Researcher: The target is a GatB/Yqey domain protein from the Microgenomates group, possibly just one domain of it: MIAKTLQTKIGEAMKAHDETRTSTLRLLLSAFNYEQINKQHDLTEEEELAVIRREAKKRKEAVEMYKGAGADDRATKEEAELAILQEYLPPEMGEEELAKIIDEAFTQRKSSRIC

The starting design is a 77-residue minibinder: SLEAEIADLRAFLREMKQEVIDDAYRRVKRAEGIPVDGDDPGEGLSDNMLRRIVRYIDRKMEDLERELIGKLRAAAQ

Modelled complex:
Amino acid sequence: MIAKTLQTKIGEAMKAHDETRTSTLRLLLSAFNYEQINKQHDLTEEEELAVIRREAKKRKEAVEMYKGAGADDRATKEEAELAILQEYLPPEMGEEELAKIIDEAFTQRKSSRIC
Amino acid sequence: SLEAEIADLRAFLREMKQEVIDDAYRRVKRAEGIPVDGDDPGEGLSDNMLRRIVRYIDRKMEDLERELIGKLRAAAQ
Repeated sequence: MIAKTLQTKIGEAMKAHDETRTSTLRLLLSAFNYEQINKQHDLTEEEELAVIRREAKKRKEAVEMYKGAGADDRATKEEAELAILQEYLPPEMGEEELAKIIDEAFTQRKSSRIC
Repeated sequence: SLEAEIADLRAFLREMKQEVIDDAYRRVKRAEGIPVDGDDPGEGLSDNMLRRIVRYIDRKMEDLERELIGKLRAAAQ
């Protein structure tokens, strides 16, 4: 479970004086705790990943907002927080598996739309 | 006219492309364990993953378009 790892990672970030990582991971832990209370059970790994993705989405939206407003310093801060959150997501699907999935979707549509 | 037929074909392929994109987004979400609920097929996927999916589909659609336009031109002779 990712939540069990966070306590150790927060401690390591504090010891390294990494203020951005420390605050980001504390916010993530708070989001886990809030979600656990809301769901009334310990979070599964799938539920933990959903929380991380939701928190990452917030940072992505903030980056776009700040870049659009010309507030590059704030956008950079949000990007740093986003990168930290992304460290806790599984590696994205590799090219071989992605190609297989897309080939299946494409072939199905081609067959149903074109003879 | 041949030009009109090609324009119609391109419009059709643009609609098909969007269908393939939406279906691919859903399939990737299922494989990654991301919920496939809601009206936005791309919600929950990273920007990098969205671009990878579209890029791959673009290449397949370009190949299909080239094939089909070639058949239209051959039939016009």

How does it sit?

Modeller: Two binder helices, joined by a loop, lie against the target's C-terminal region. M16 and V20 on the first helix and K60, M61 and L64 on the second gather around the target's F106. Binder I53, Y56 and I57 cover target I102, while binder S46 and N48 hydrogen-bond to target E92. All structures and binding effects here come from computation, not measurement.

Researcher: What happens with D23R in the first helix and K60W in the second?

Modeller: The pair is predicted to impair binding severely. Binder D23 lay against target A105, and K60 touched F106 while forming a salt bridge with D103. Tryptophan cannot keep that bridge, and arginine adds positive charge near target R109. Either could matter, but the variant has no reliable placement to inspect. The starting design remains the running best.

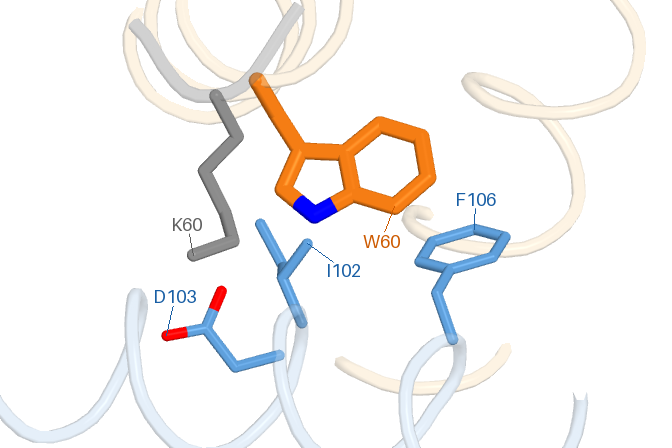
K60W beside target I102, D103 and F106, with the old side chain gray, the new one orange and target residues blue. Only one of the repeated predictions is pictured each time, with dashes for its possible hydrogen bonds; the discussion ignores those that don't recur across predictions.

Researcher: And E19D with R55D?

Modeller: These are predicted to be harmless, though no gain. The shorter aspartate at binder position 19 still touches target R109 and pairs with R113, so either acid seems to serve. Position 55, on the second helix, has no lasting target contact before or after. Neither replacement is kept.

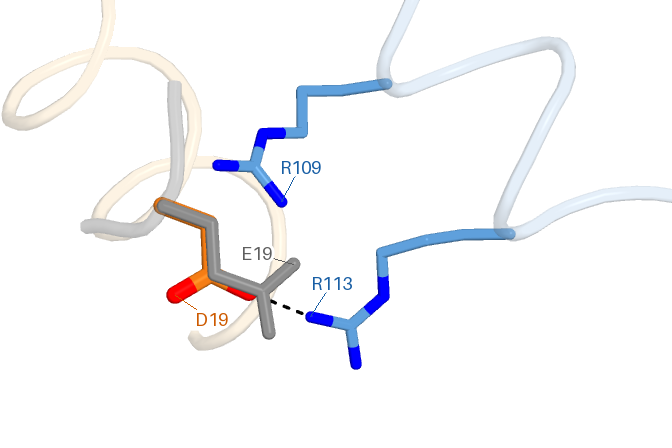
E19D with target R109 and R113.

Researcher: What does D23K do alone?

Modeller: The modelled interface deteriorates. Lysine still rests on target A105, but binder E19 loses its salt bridge to R113 and F12 leaves I114, despite new polar contacts from the second helix. A positive charge plausibly suits this arginine-rich stretch of the target poorly. The variant is dropped.

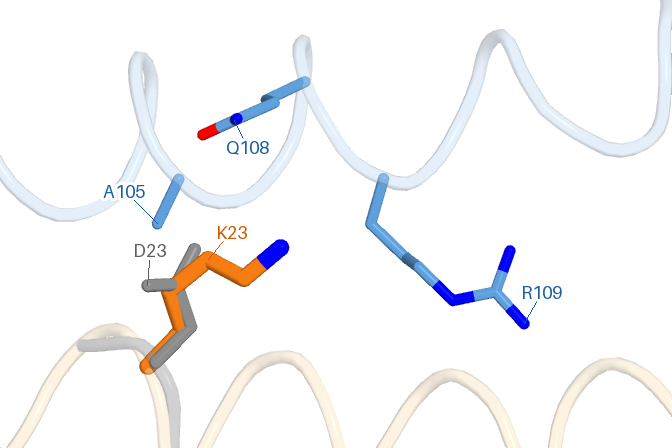
D23K with target A105, Q108 and R109.

Researcher: How about V28F and A31L, late in the first helix?

Modeller: Predicted binding is essentially unchanged. Both original residues only grazed the target. Now F28 lies against target M93, L98, I101 and I102, and L31 meets I101, but binder E32 loses its hold on M93. The added hydrophobic contact may be offset by that loss, and the running best stays.

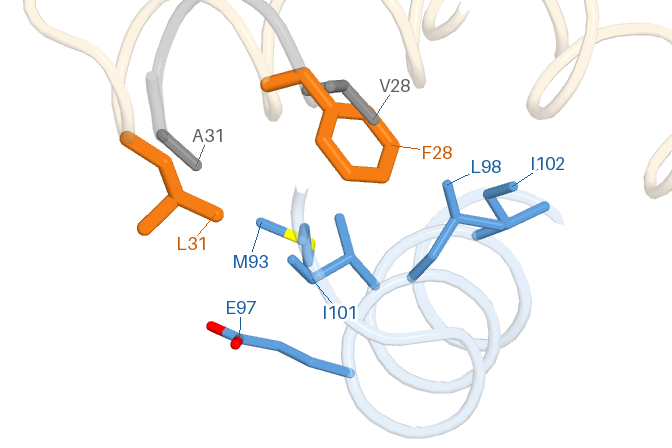
V28F and A31L with target M93, L98, I101 and I102.

Researcher: What about E32Q, ending that helix, with S46D in the loop?

Modeller: They are predicted to neither stabilize nor destabilize the complex. Q32 still touches target M93 but lacks glutamate's hydrogen bond to its backbone. D46 gives up serine's hydrogen bond to target E92 and puts a like charge beside it, while gaining a salt bridge with the binder-facing K60 position. Gains and losses may balance, and neither replacement is retained.

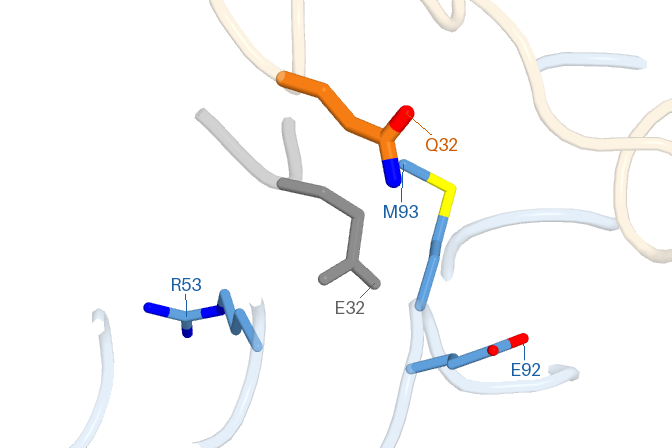
E32Q with target R53, E92 and M93.

Researcher: How does the design take L45M in the loop and I57D in the second helix?

Modeller: This variant is predicted to be very harmful, and it finds no dependable binding position. L45 was marginal to the interface, whereas I57 rested on target I102. Burying a charge against that hydrocarbon side chain is the likelier problem, although the replacements are not separated. Both are discarded.

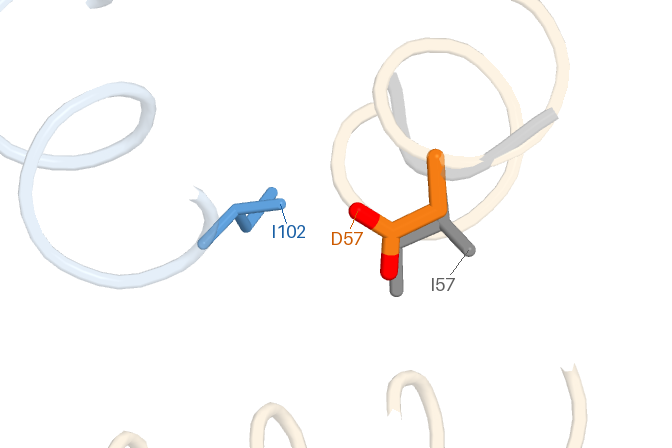
I57D near target I102, with the variant overlaid on the earlier design's pose.

Researcher: Does E32D change anything?

Modeller: It is predicted to be harmless, with no benefit either. The shorter acid loses the hydrogen bond to target M93's backbone and only brushes M93 and R53. That bond therefore looks dispensable. The running best is unchanged.

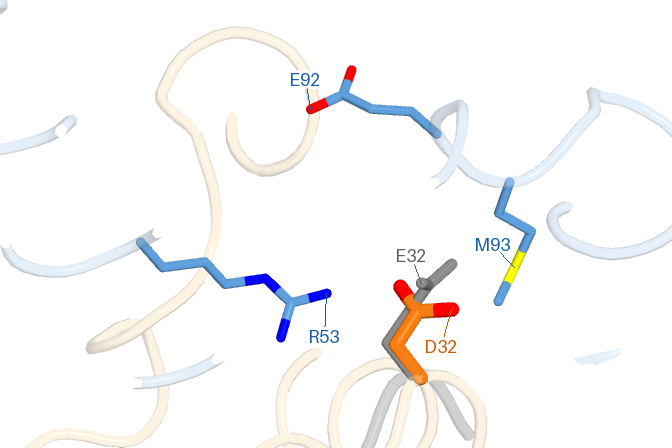
E32D with target R53, E92 and M93.

Researcher: What comes of I53Y and Y56F, both in the second helix?

Modeller: Together they are predicted to destabilize the complex greatly. Binder I53 sat on target I102, and Y56 on A99 and I102. Tyrosine may be too bulky at 53, and phenylalanine removes a hydroxyl at 56. Without a trustworthy model of the complex, the cause stays open. Neither is kept.

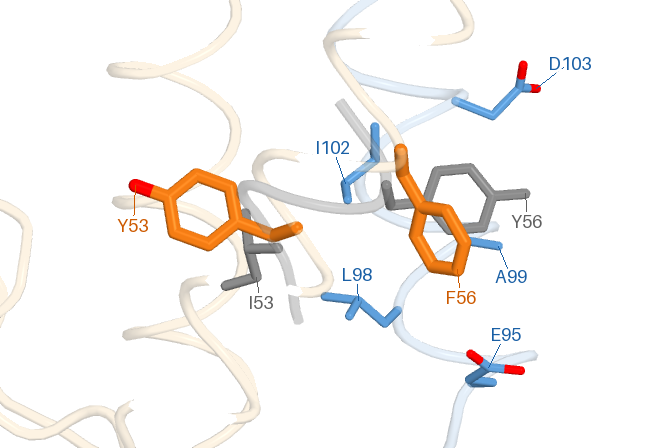
Y56F and I53Y with target L98, A99, I102 and D103.

Researcher: And E32Q by itself?

Modeller: Its predicted effect on binding is neutral. The amide stays against target M93 without the backbone hydrogen bond, and binder M49 slips off M93 and L98. As with aspartate, losing that bond seems to cost little. The starting design is still the running best.

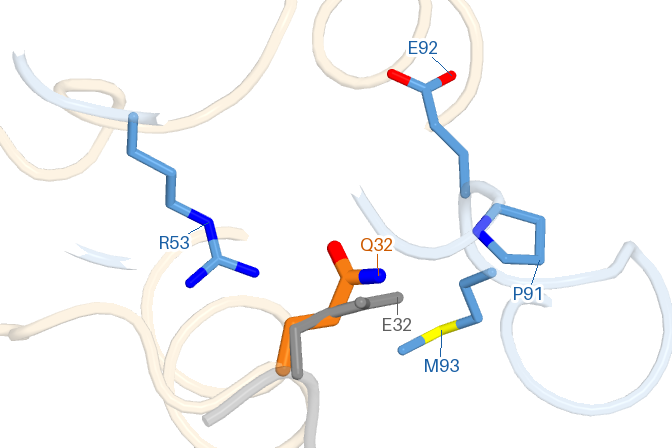
E32Q with target P91, E92 and M93.

Researcher: What about M16S in the first helix with D47T at the start of the second?

Modeller: That combination is predicted to impair binding. Binder M16 reached across target F106, R109 and K110, whereas serine holds on to none of them. Position 47 is peripheral in both forms, so the lost methionine packing is the probable cause, though not an isolated one. The variant is set aside.

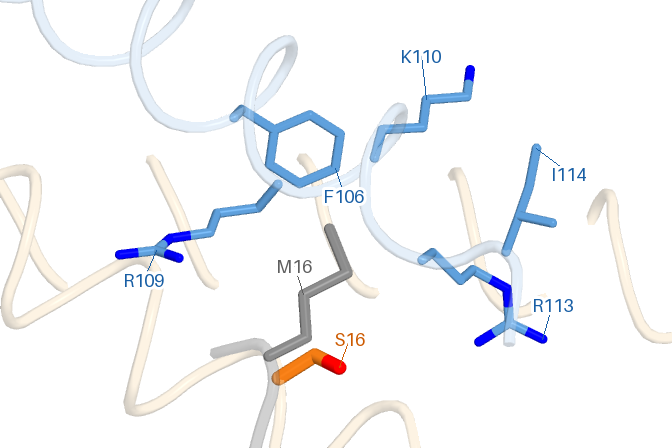
M16S with target F106, R109 and K110.

Researcher: How does I53K fare?

Modeller: The modelled interface deteriorates drastically, leaving no credible bound arrangement. Isoleucine gave target I102 a compact hydrophobic partner. Lysine would put a long, charged chain there, presumably with nothing to compensate for burying it. I53 stays.

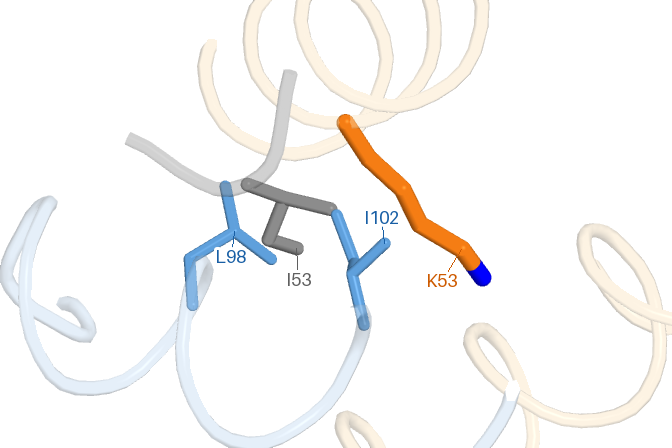
I53K with target L98 and I102.

Researcher: What do F12M and R27G do in the first helix?

Modeller: They are predicted to improve binding. M12 keeps phenylalanine's contacts with target R113 and I114. Glycine gives up arginine's packing on I101 and A105, its salt bridge to E104 and its hydrogen bond to Q108. Meanwhile binder V28 settles on I101, E15 pairs with target R113, and D23 trades A105 for a salt bridge with R109. Removing the long side chain may let the helix seat better, but the credit cannot be divided. Both replacements enter the running best.

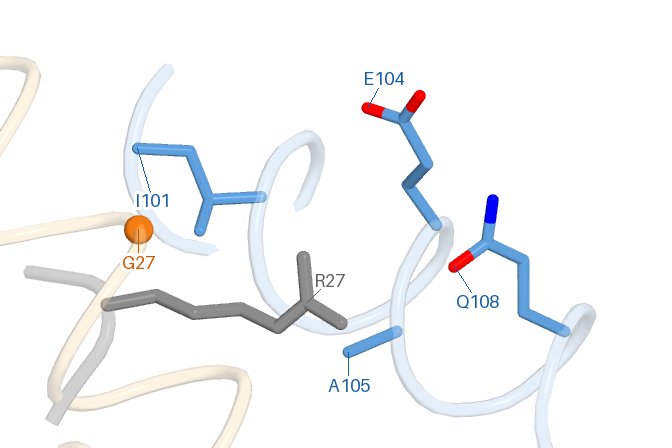
R27G with target I101, E104, A105 and Q108.

Researcher: On that background, what about D23E with M61W in the second helix?

Modeller: A large loss of binding is predicted. E23 touches target A105 instead of pairing with R109, and binder E19 also loses R109. W61 meets F106 as methionine did, but binder L64 comes off I114. The longer acid, the bulky ring or both may disturb a close fit. The running best keeps D23 and M61.

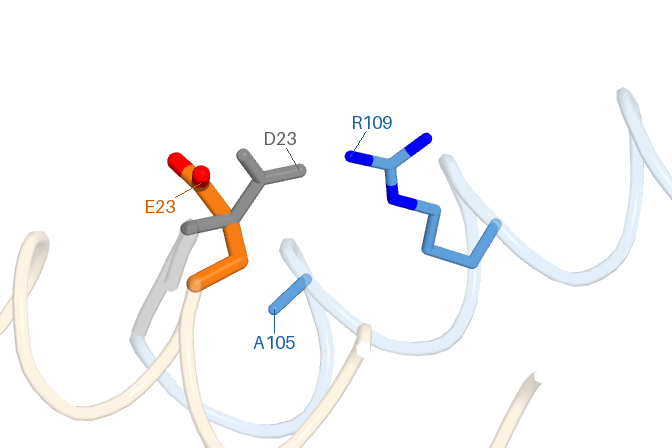
D23E with target A105 and R109.

Researcher: And I53V with L68G, farther along the second helix?

Modeller: These are predicted to be harmful. In the running best, I53 contacts target L98 and I102, which valine scarcely reaches. Glycine removes L68's light touch on I114, and binder L64 loses I114 too. Thinner packing at either site could explain it, as could glycine weakening the helix. Both are dropped.

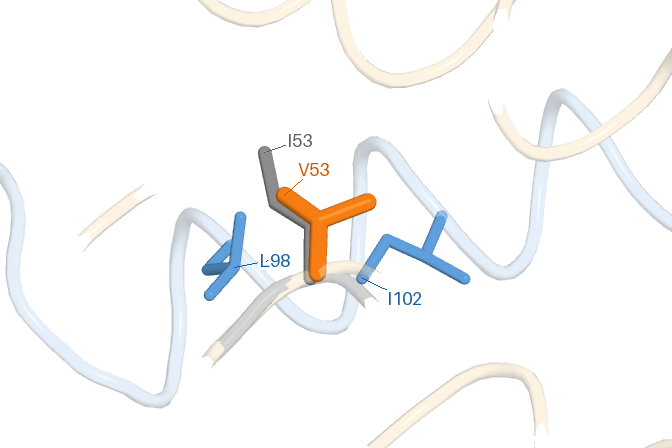
I53V with target L98 and I102, the old binder overlaid on the new pose.

Researcher: What happens with E32G and I34W, where the loop begins?

Modeller: The modelled interface neither improves nor deteriorates. Binder E32 now only skims target E92 and M93, so glycine has little to lose. Tryptophan lies against target R53, which I34 hardly reached, yet this brings no evident net gain. Neither is carried forward.

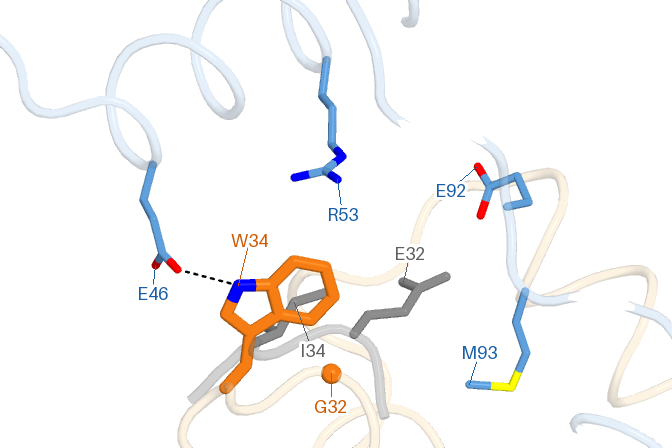
I34W and E32G with target R53, E92 and M93.

Researcher: How about E32Q with E43L in the loop?

Modeller: This pair is predicted to stabilize the complex. Q32 moves onto target P90 and hydrogen-bonds to the backbone of P91. Binder E43 had no stable partner in the running best, while leucine rests against target E46 and E47. Binder K29 also pairs with target E46, I34 meets L49, and P35 meets E45. Removing an acid may let the loop approach this acidic helix. E32Q alone was neutral, but on an earlier background, so neither replacement gets sole credit. Both join the running best.

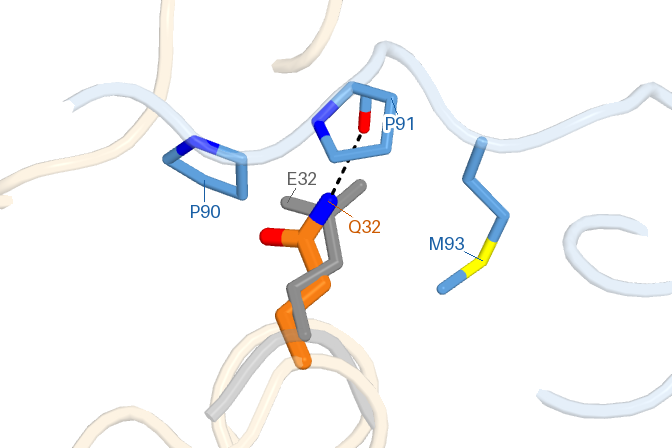
E32Q with target P90, P91 and M93, the old binder overlaid on the new pose.

Researcher: What does M49T do, early in the second helix?

Modeller: It is predicted to be helpful. Methionine lay against target E92, M93 and L98, whereas threonine hydrogen-bonds to E92, alongside binder S46 and N48. A small hydroxyl side chain seems to suit that carboxylate better than a long hydrophobic one. T49 becomes part of the running best.

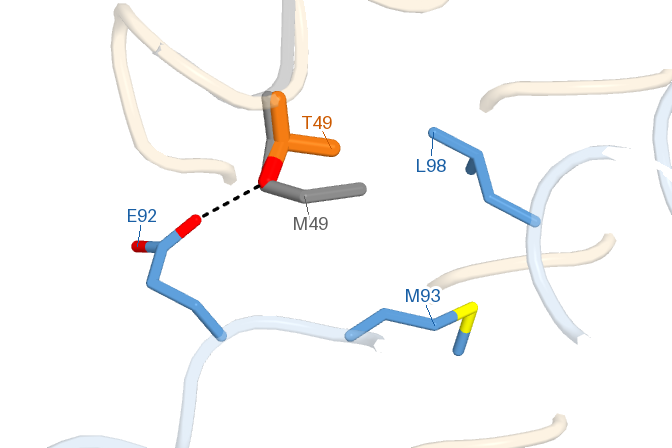
M49T with target E92, M93 and L98.

Researcher: And L43E in the loop with Y56H in the second helix?

Modeller: The modelled interface deteriorates sharply. The restored glutamate loses leucine's contacts with target E46 and E47, and binder K29 and Q32 lose E46 and P90, respectively. H56 keeps target I102 and hydrogen-bonds to E95, but gives up tyrosine's packing on A99 and D103 and its hydrogen bond to D103. Charge repulsion at the loop and the smaller ring could both contribute. Neither replacement is kept.

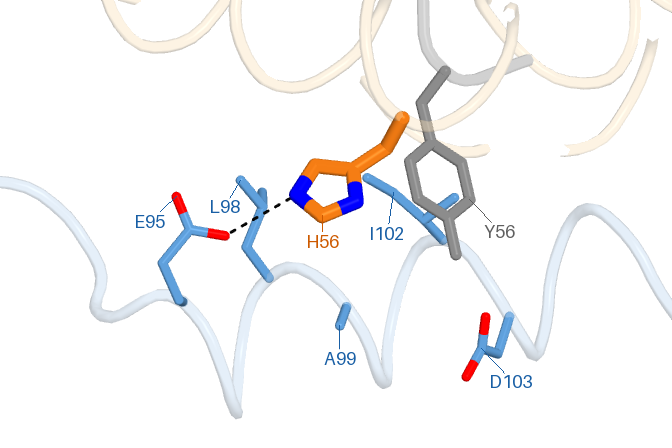
Y56H with target E95, A99, I102 and D103.

Researcher: Which design is best overall?

Modeller: The one carrying F12M, R27G, E32Q, E43L and M49T, which is predicted to bind far better than the start: SLEAEIADLRAMLREMKQEVIDDAYRGVKRAQGIPVDGDDPGLGLSDNTLRRIVRYIDRKMEDLERELIGKLRAAAQ

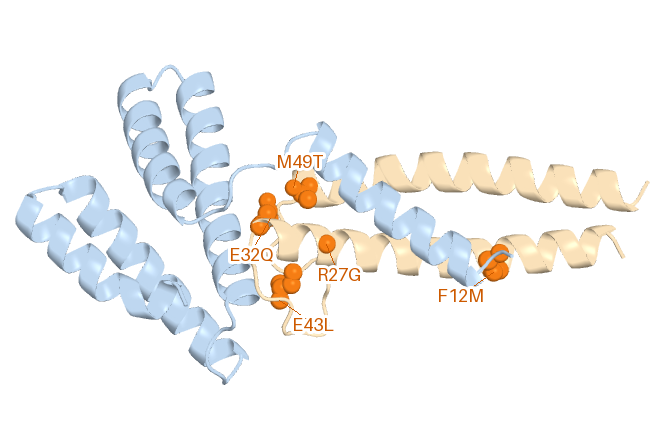
The final complex, with the target pale blue, the binder pale orange and side chains that differ from the start as orange spheres.

Researcher: So what does this target want from a binder?

Modeller: The predictions favor a fitted hydrophobic core. Binder I53, Y56 and I57 cover target I102, while M16, V20, M61 and L64 surround F106. Around that core they favor acids at binder 15, 19 and 23 facing target R109 and R113, with K60 and the Y56 hydroxyl meeting D103. Small polar residues at 46, 48 and 49 suit target E92, and binder R52 pairs with E95. The loop does well with leucine at 43 against the target's acidic helix, together with glutamine at 32, and the first helix with M12 and G27 together.

The clearest things to avoid are lysine at 53 or 23. Variants that put charge at 57, shrank 16, 53 or 56, or added large rings at 53, 60 or 61 also fared poorly in the predictions, though each had a second replacement. Extra bulk at 28, 31 or 34 added contacts without improving predicted binding.